# Fitting a minibinder to a ParE-like toxin

A face of β-strands, bordered by loops, forms the surface that this helical, 68-residue minibinder covers. It belongs to an Actinomycetes ParE-like toxin from a type II ParDE toxin-antitoxin system.

Target sequence: MTEWTWEYVPDAEQVVGNMAPEIKHDVERLAQGLADAAAVRHLGDAPVAESGVSRLFNHAEGRLILWYMEHRHLRLVFVVRVQYWPVTDEW

Starting binder: SSRYSEYLFRRLGREEALDELEDILESSAEDNGMTPEEFAEADSPDAEAFRTFRSFVYSVLEEMEAEQ

Predicted complex (target, then binder):
């Protein structure tokens, strides 16, 4: 393997540093899911002449939107921007 | 340091790192129906994400060059 990992780019402080711990935990869980999905999508890839960074994607789930890229050579997901929609559910 | 910054610093040179950046810019601009020049300065979350990534790459390259 073929296992994929993920990381914040530039770093966690700049991407999610102002978020509550439970929100950061949710982001980390989603980021790992994106890495796992990439691992499945690229399972068994033969060595290719092409490698490098993907186009920019986004993924919205619940109150979070993550912008990310995939680097096939490194088997790595870059999370470069996160948006969170704090919603009051008093209704 | 991150895995990508180590990769830039230890495996890629300036030209290869800029090529990766250009690939992202071109694909992102195309996805948004813009020229690369328009997208790089656009006022949208996609463009902001790209600029964040670009600034990071430039900061790593600057660090590499300072360490002659």
């Amino acid at each position: 393997m073929t296992e994929w990992t993920w990381e914040y780019v530039p770093d966690a402080e700049q991407v999610v540093g102002n978020m509550a711990p439970e929100i950061k935990h949710d982001v980390e869980r989603l980021a790992q899911g994106l890495a796992d999905a990439a691992a499945v999508r690229h399972l068994g890839d033969a060595p290719v002449a092409e490698s490098g960074v993907s186009r920019l994607f986004n993924h919205a789930e619940g109150r979070l939107i993550l912008w990310y890229m995939e680097h096939r050579h490194l088997r790595l997901v870059f999370v470069v921007r996160v948006q969170y929609w704090p919603v009051t559910d008093e209704w | 340091s991150s895995r990508y910054s180590e990769y830039l610093f230890r495996r890629l040179g300036r030209e290869e790192a800029l090529d990766e950046l250009e690939d992202i810019l071109e694909s992102s601009a195309e996805d948004n129906g813009m020229t690369p020049e328009e997208f790089a300065e656009a006022d949208s979350p996609d463009a902001e994400a790209f600029r964040t990534f670009r600034s990071f790459v430039y900061s790593v390259l600057e660090e590499m060059e300072a360490e002659q």

All structures and effects on binding here are computed, so they are plausible guesses rather than measurements. Each mutant is made from, and compared with, the parent sequence, meaning the best design so far. Edited residues always belong to the binder, and the partners they touch to the target.

## Along the target's Glu50–Leu56 loop

In binder helix 2, Ser27 and Asp31 rest against target Arg55, with Asp31 forming a salt bridge. What happens to affinity when Ser27Trp+Asp31Ser is introduced?

Prediction: Affinity holds steady, and the parent sequence stays. Both new residues touch Arg55, but the salt bridge is gone. Either it matters little or other contacts compensate.

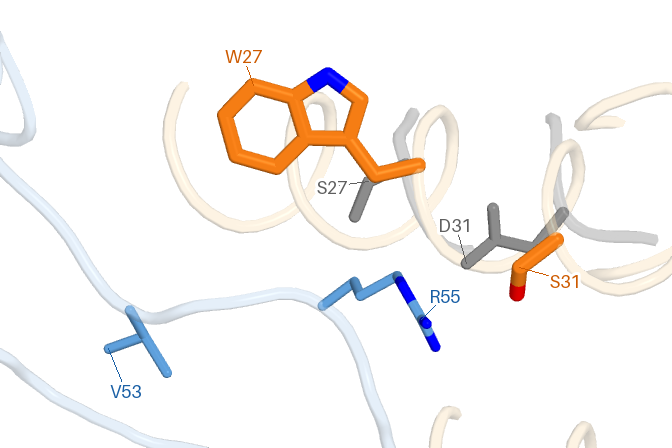
Ser27Trp+Asp31Ser near target Val53 and Arg55, with old side chains gray, new ones orange and target residues blue. Each close-up shows one of several predicted models, with close polar atoms joined by dashes; some don't hold up in repeat predictions, and the text doesn't count them.

Binder Glu20 hydrogen-bonds to target His71, while Asp31 pairs with Arg55. Does Glu20Tyr+Asp31Glu retain less affinity than the parent sequence?

Prediction: Yes, far less. Glu31 keeps the salt bridge, but Tyr20 leaves His71 for Val53, and binder Arg3 loses hydrogen bonds. Position 20 is the likelier cause, though the edits are not separated.

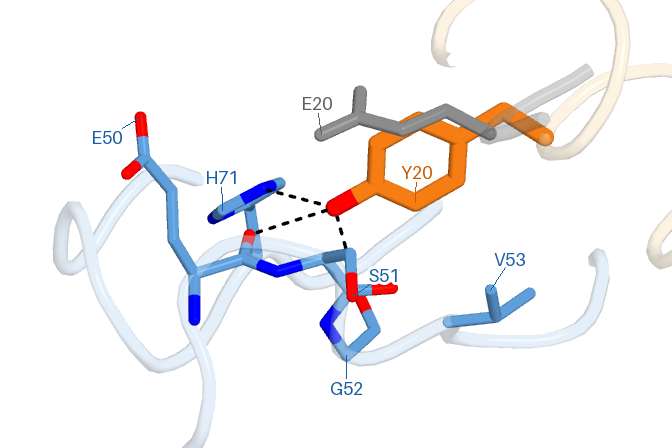
Glu20Tyr with target Glu50, Ser51, Gly52, Val53 and His71.

What would you expect from Glu20Leu alone, which replaces that same partner of His71?

Prediction: It probably weakens binding. Leu20 lies against Val53, but its side chain cannot hydrogen-bond, suggesting that hydrophobic contact is a poor substitute for glutamate here.

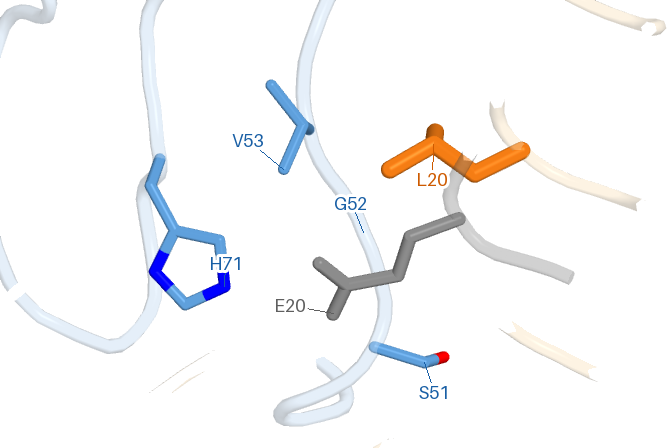
Glu20Leu with target Ser51, Gly52, Val53 and His71.

## The strand face and its borders

Binder Ser27 touches Arg55, and Ala49 in helix 4 nestles against target Leu56, Trp67 and Arg81. Does binding rise after Ser27Thr+Ala49Arg?

Prediction: No, it falls sharply, and the binder cannot be placed reliably. Arginine plausibly crowds alanine's small site and repels Arg81, but there are no dependable contacts to confirm this.

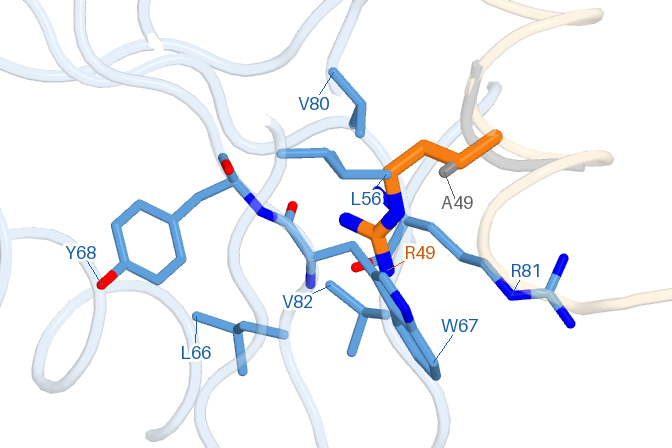
Ala49Arg, laid onto the parent sequence's pose, near target Leu56, Trp67, Val80 and Arg81.

Tyr4 in binder helix 1 leans on target His71 and Phe78, and its backbone hydrogen-bonds to Glu7. How does Tyr4Ile fare against the target?

Prediction: It fares better and becomes the parent sequence. Ile4 keeps the backbone bond and now meets Leu76. A compact, branched hydrophobic side chain may fit this part of the sheet more comfortably than a ring.

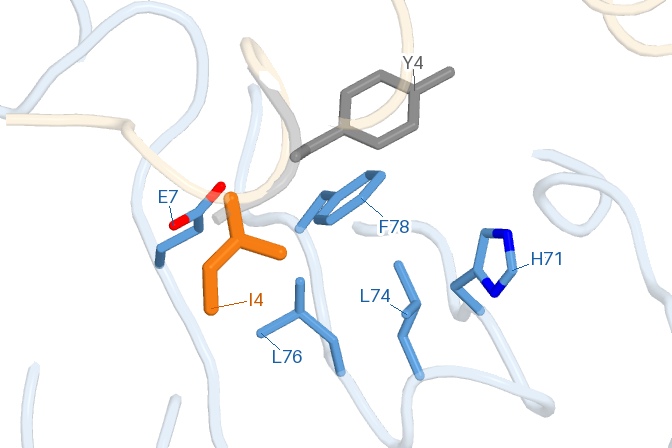
Tyr4Ile with target Glu7, His71, Leu74, Leu76 and Phe78.

Binder Ile4 now touches Leu76, while Ile24 covers target Val53 and Met69. What happens to affinity with Ile4Ser+Ile24Asn?

Prediction: Affinity falls. Ser4 adds a hydrogen bond to Glu7 and Asn24 bonds to the Ser54 backbone, but position 4 loses Leu76. Polar groups must shed water to bind, so their new bonds may not repay the loss of hydrophobic surface.

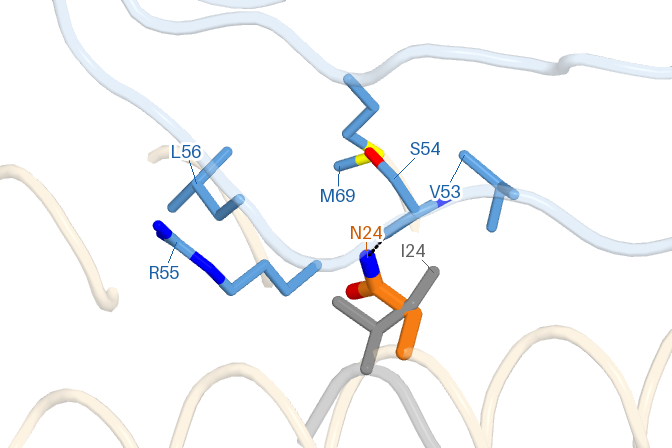
Ile24Asn with target Val53, Ser54, Arg55, Leu56 and Met69.

Binder Leu8 contacts target Leu74 and Phe78, and Asp46 hydrogen-bonds to Trp67. Does Leu8His+Asp46Thr retain less affinity than the parent sequence?

Prediction: No, it holds more, and both edits are carried forward. His8 hydrogen-bonds to His71 while still touching Leu74. Thr46 keeps the bond to Trp67 and also fits against that residue and Leu56. Each combines a polar bond with close packing, so either could account for the gain.

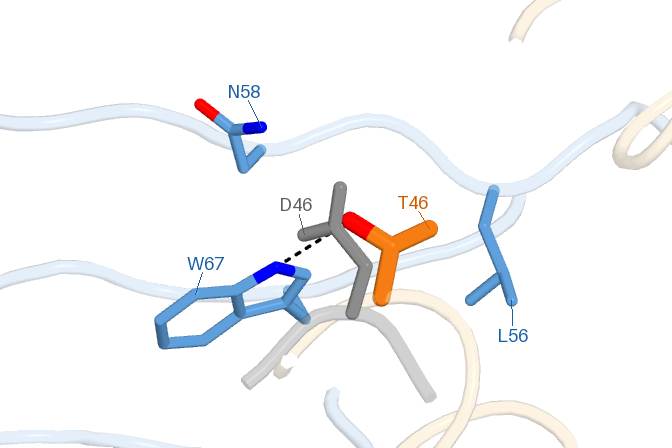
Asp46Thr with target Leu56, Asn58 and Trp67.

With binder His8 bonded to His71 and Thr46 seated on Leu56 and Trp67, what would you expect His8Phe+Thr46Asp to do, if anything?

Prediction: It probably weakens binding. Phe8 keeps the packing without the hydrogen bond, and Asp46 keeps the hydrogen bond without the packing. This supports the value of doing both, without showing which position matters more.

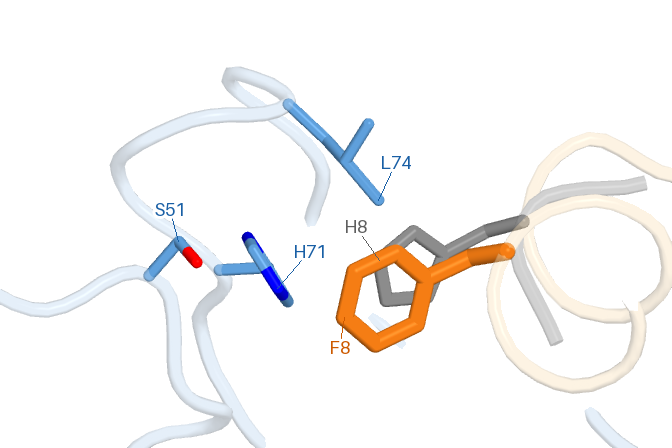
His8Phe with target Ser51, His71 and Leu74.

## Around target Val53 and Arg81

Binder Ile24 sits on Val53 and Met69, and Glu48 forms a salt bridge with target Arg81. Does binding rise after Ile24Lys+Glu48Arg?

Prediction: No, it falls steeply. Lys24 bonds to the Val53 backbone but leaves Met69, while Arg48 puts positive charge beside Arg81. Charge on a hydrophobic patch and repulsion in place of attraction are both likely costs.

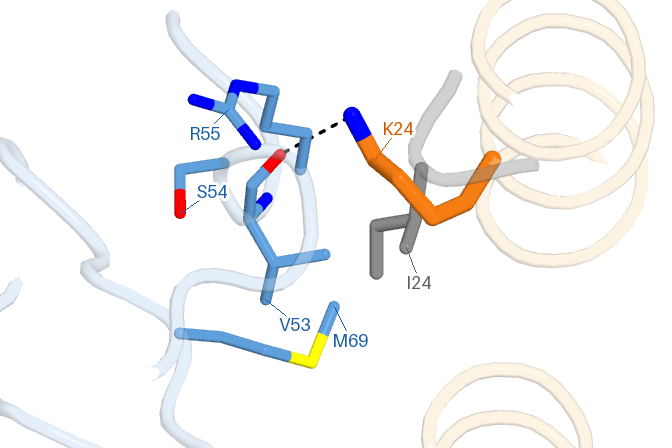
Ile24Lys with target Val53, Ser54, Arg55 and Met69.

In the current parent sequence, Glu20 only grazes target Ser51, Val53 and His71, while Asp31 and Glu48 pair with Arg55 and Arg81. How does Glu20Pro+Asp31Glu+Glu48Leu fare?

Prediction: It fares much worse. Pro20 touches Val53, Glu31 keeps its salt bridge, and Leu48 meets Arg81 without complementing its charge. Proline may also distort helix 2, since it lacks the backbone hydrogen that helices rely on.

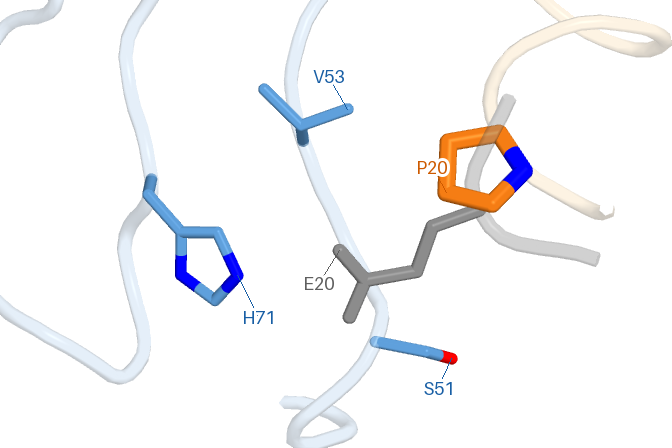
Glu20Pro with target Ser51, Val53 and His71.

Binder Glu48 both lies along Arg81 and pairs with its charge. What happens to affinity when Glu48Asp shortens it?

Prediction: Affinity holds steady, and the parent sequence stays. Asp48 gives up the packing but keeps the salt bridge, which suggests that the acid's length is unimportant.

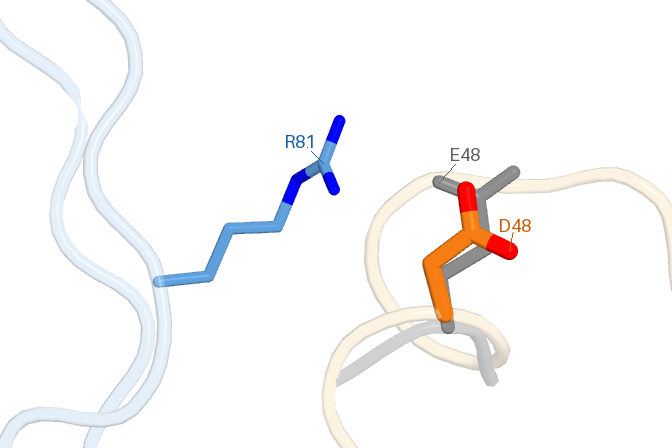
Glu48Asp beside target Arg81.

## From the target's central strands to Ser51

Binder Ser5 hydrogen-bonds to Glu7 and touches Phe78, while binder Phe53 spans target Val9, Met69, Phe78 and Val80. Does Ser5Phe+Phe53Met retain less affinity?

Prediction: No, it retains about the same, and neither edit is kept. Phe5 loses the side-chain bond to Glu7 but reaches target Val9 and Val53, whereas Met53 holds only Met69. Packing gained at one position may offset packing lost at the other.

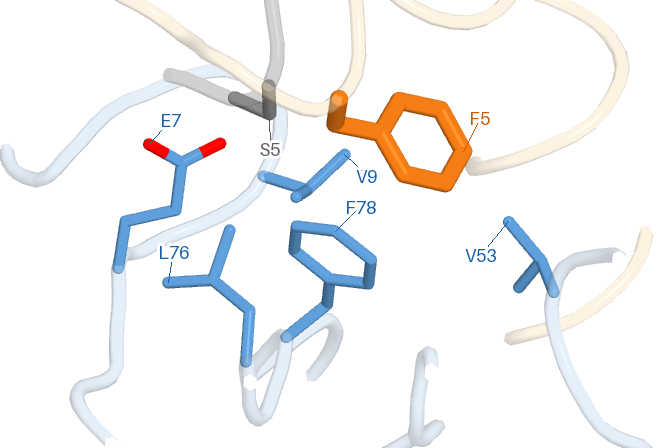
Ser5Phe with target Glu7, Val9, Val53, Leu76 and Phe78.

Binder Asp23 has no consistent partner, Glu48 pairs with Arg81, and Phe53 covers the hydrophobic patch around Phe78. What would you expect from Asp23Glu+Glu48Asp+Phe53Leu?

Prediction: It probably strengthens binding, and all three edits enter the parent sequence. Glu23 hydrogen-bonds to target Ser51 and touches Val53, despite approaching the negative Glu50. Asp48 keeps its salt bridge, and Leu53 retains only Phe78. Since Glu48Asp alone changes little, the longer reach at 23 is an appealing explanation, although Leu53 may contribute.

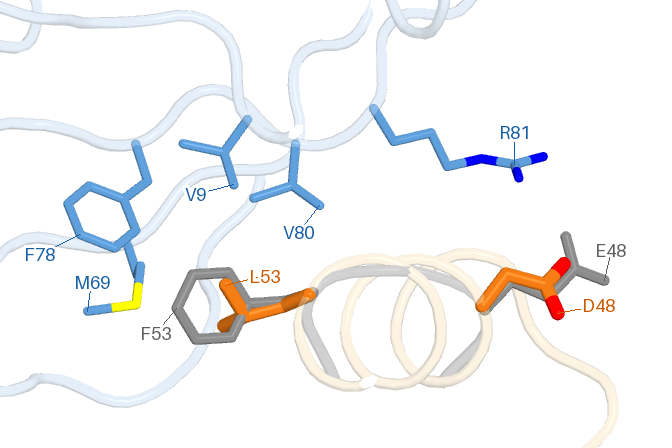
Phe53Leu+Glu48Asp with target Val9, Met69, Phe78, Val80 and Arg81.

Binder Glu23 now holds Ser51 and Val53, close to the like charge of Glu50. Does binding rise after Glu23Arg?

Prediction: No, it falls. Arg23 finds no lasting partner, not even Glu50. Glutamate's contacts with the loop apparently outweigh the repulsion.

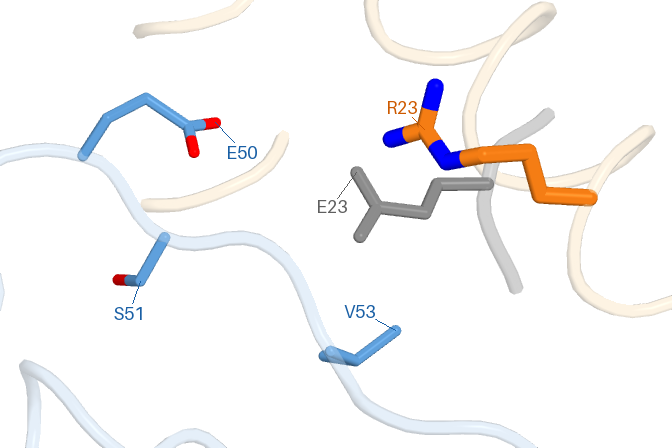
Glu23Arg with target Glu50, Ser51 and Val53.

## Beside target Trp67

Binder Pro45 rests on target Trp67 and Arg81. How does Pro45Glu fare compared with the parent sequence?

Prediction: It fares about equally and is not adopted. Glu45 keeps both contacts and adds a salt bridge to Arg81. That may bring little because binder Asp48 already pairs with this arginine.

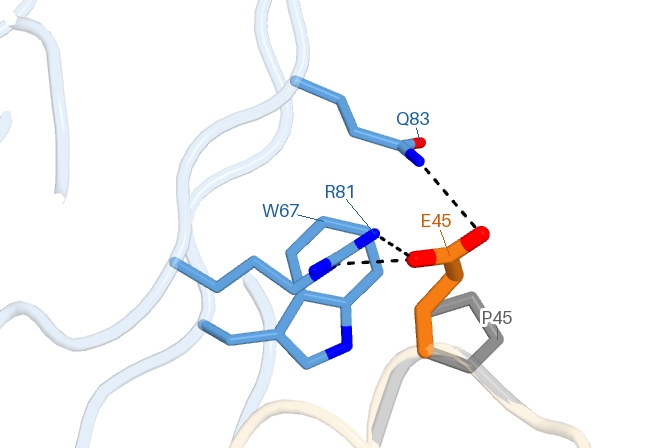
Pro45Glu with target Trp67, Arg81 and Gln83.

Binder Arg3 hydrogen-bonds to the target backbone at Tyr8 and Pro10. Ala49 fits against Leu56, Trp67 and Val80, and Leu53 touches Phe78. What happens to affinity with Arg3Asn+Ala49Arg+Leu53Lys?

Prediction: Affinity falls greatly, and no trustworthy arrangement of the complex emerges. Both mutants carrying Ala49Arg end this way, which hints at a need for a small residue there. Neither isolates it, however, and burying Lys53 could also be costly.

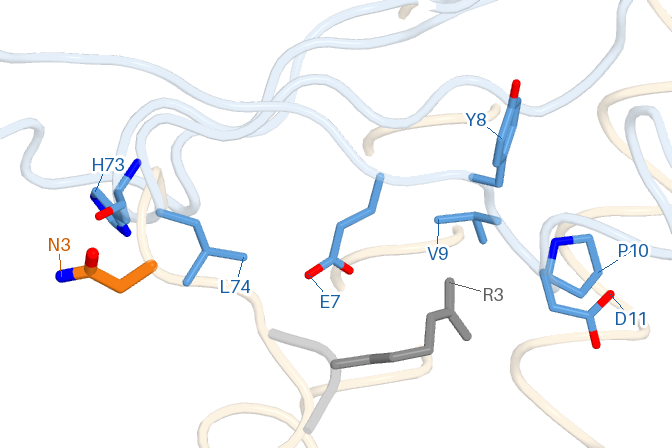
Arg3Asn, laid onto the parent sequence's pose, near target Glu7, Tyr8, Val9 and Pro10.

## Target His71 and the Glu7–Pro10 stretch

Binder Glu20 now touches target Ser51 and Val53 and hydrogen-bonds to His71. Does Glu20Phe retain less affinity than the parent sequence?

Prediction: Yes, much less. Phe20 contacts Met69 instead, and the hydrogen bonds from binder Glu23 and Ser28 to the target loop disappear. Every replacement tried at 20 removes the carboxylate, and every such mutant does worse, so that group probably helps seat helix 2.

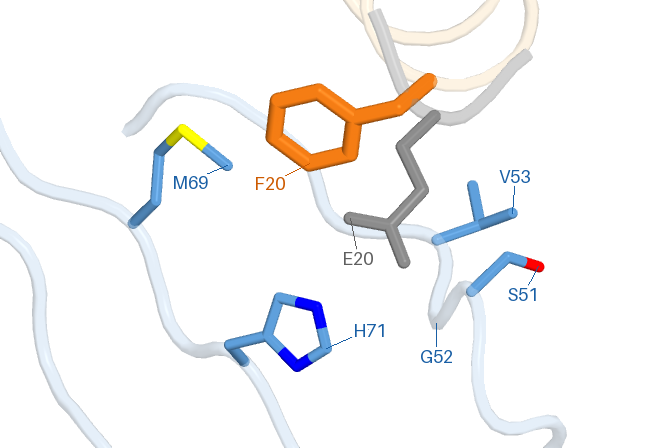
Glu20Phe with target Ser51, Gly52, Val53, Met69 and His71.

Binder Ser5 bonds to Glu7 and touches Phe78, Phe50 meets target Leu56, and binder Phe56 covers Val9 and Pro10. What would you expect Ser5Ala+Phe50Tyr+Phe56Thr to do?

Prediction: It probably weakens binding greatly. Ala5 loses the side-chain bond to Glu7, Tyr50 scarcely reaches Leu56, and Thr56 meets Val9 and Pro10 with a much smaller side chain. Binder Arg3 and Leu53 lose contacts too. These losses may add up, and no single edit can be blamed.

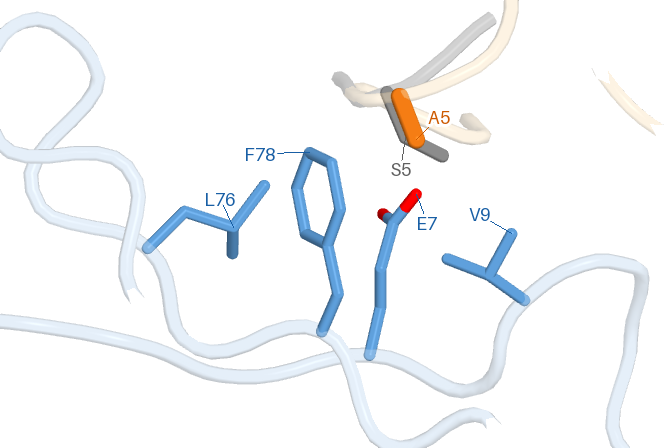
Ser5Ala with target Glu7, Val9, Leu76 and Phe78.

## The whole interface

The best design carries Tyr4Ile+Leu8His+Asp23Glu+Asp46Thr+Glu48Asp+Phe53Leu. It is predicted to bind far better than the starting binder, with a confidently modelled interface.

Final binder: SSRISEYHFRRLGREEALDELEEILESSAEDNGMTPEEFAEADSPTADAFRTLRSFVYSVLEEMEAEQ

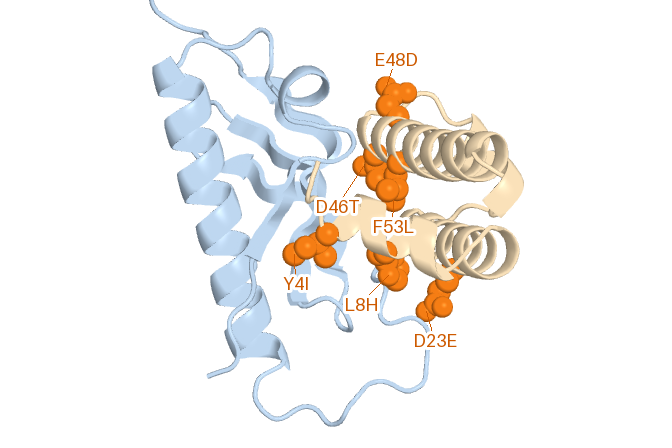
The final complex, with the target pale blue, the binder pale orange and side chains that differ from the start as orange spheres.

So what does this target want? In binder helix 1, the predictions favor a branched hydrophobic residue at 4, against target Leu74 and Leu76, with backbone bonds to Glu7 alongside. Histidine at 8 and threonine at 46 are favored as a pair, each packing and hydrogen-bonding, to His71 and Trp67 respectively.

In helix 2, they favor glutamates at 20 and 23, reaching His71 and Ser51, a preference backed by single edits. Combined edits suggest keeping 24 hydrophobic over target Val53 and Met69, while the salt bridge from 31 appears replaceable.

In helix 4, they favor an acid of either length at 48 facing Arg81 and, less certainly, a small residue at 49 and sizeable hydrophobic side chains at 50, 53 and 56.

The predictions argue against hydrophobic or aromatic replacements at 20, arginine at 23, positive charge beside Arg81, and trading hydrophobic packing for polar or charged groups, even when these gain a hydrogen bond.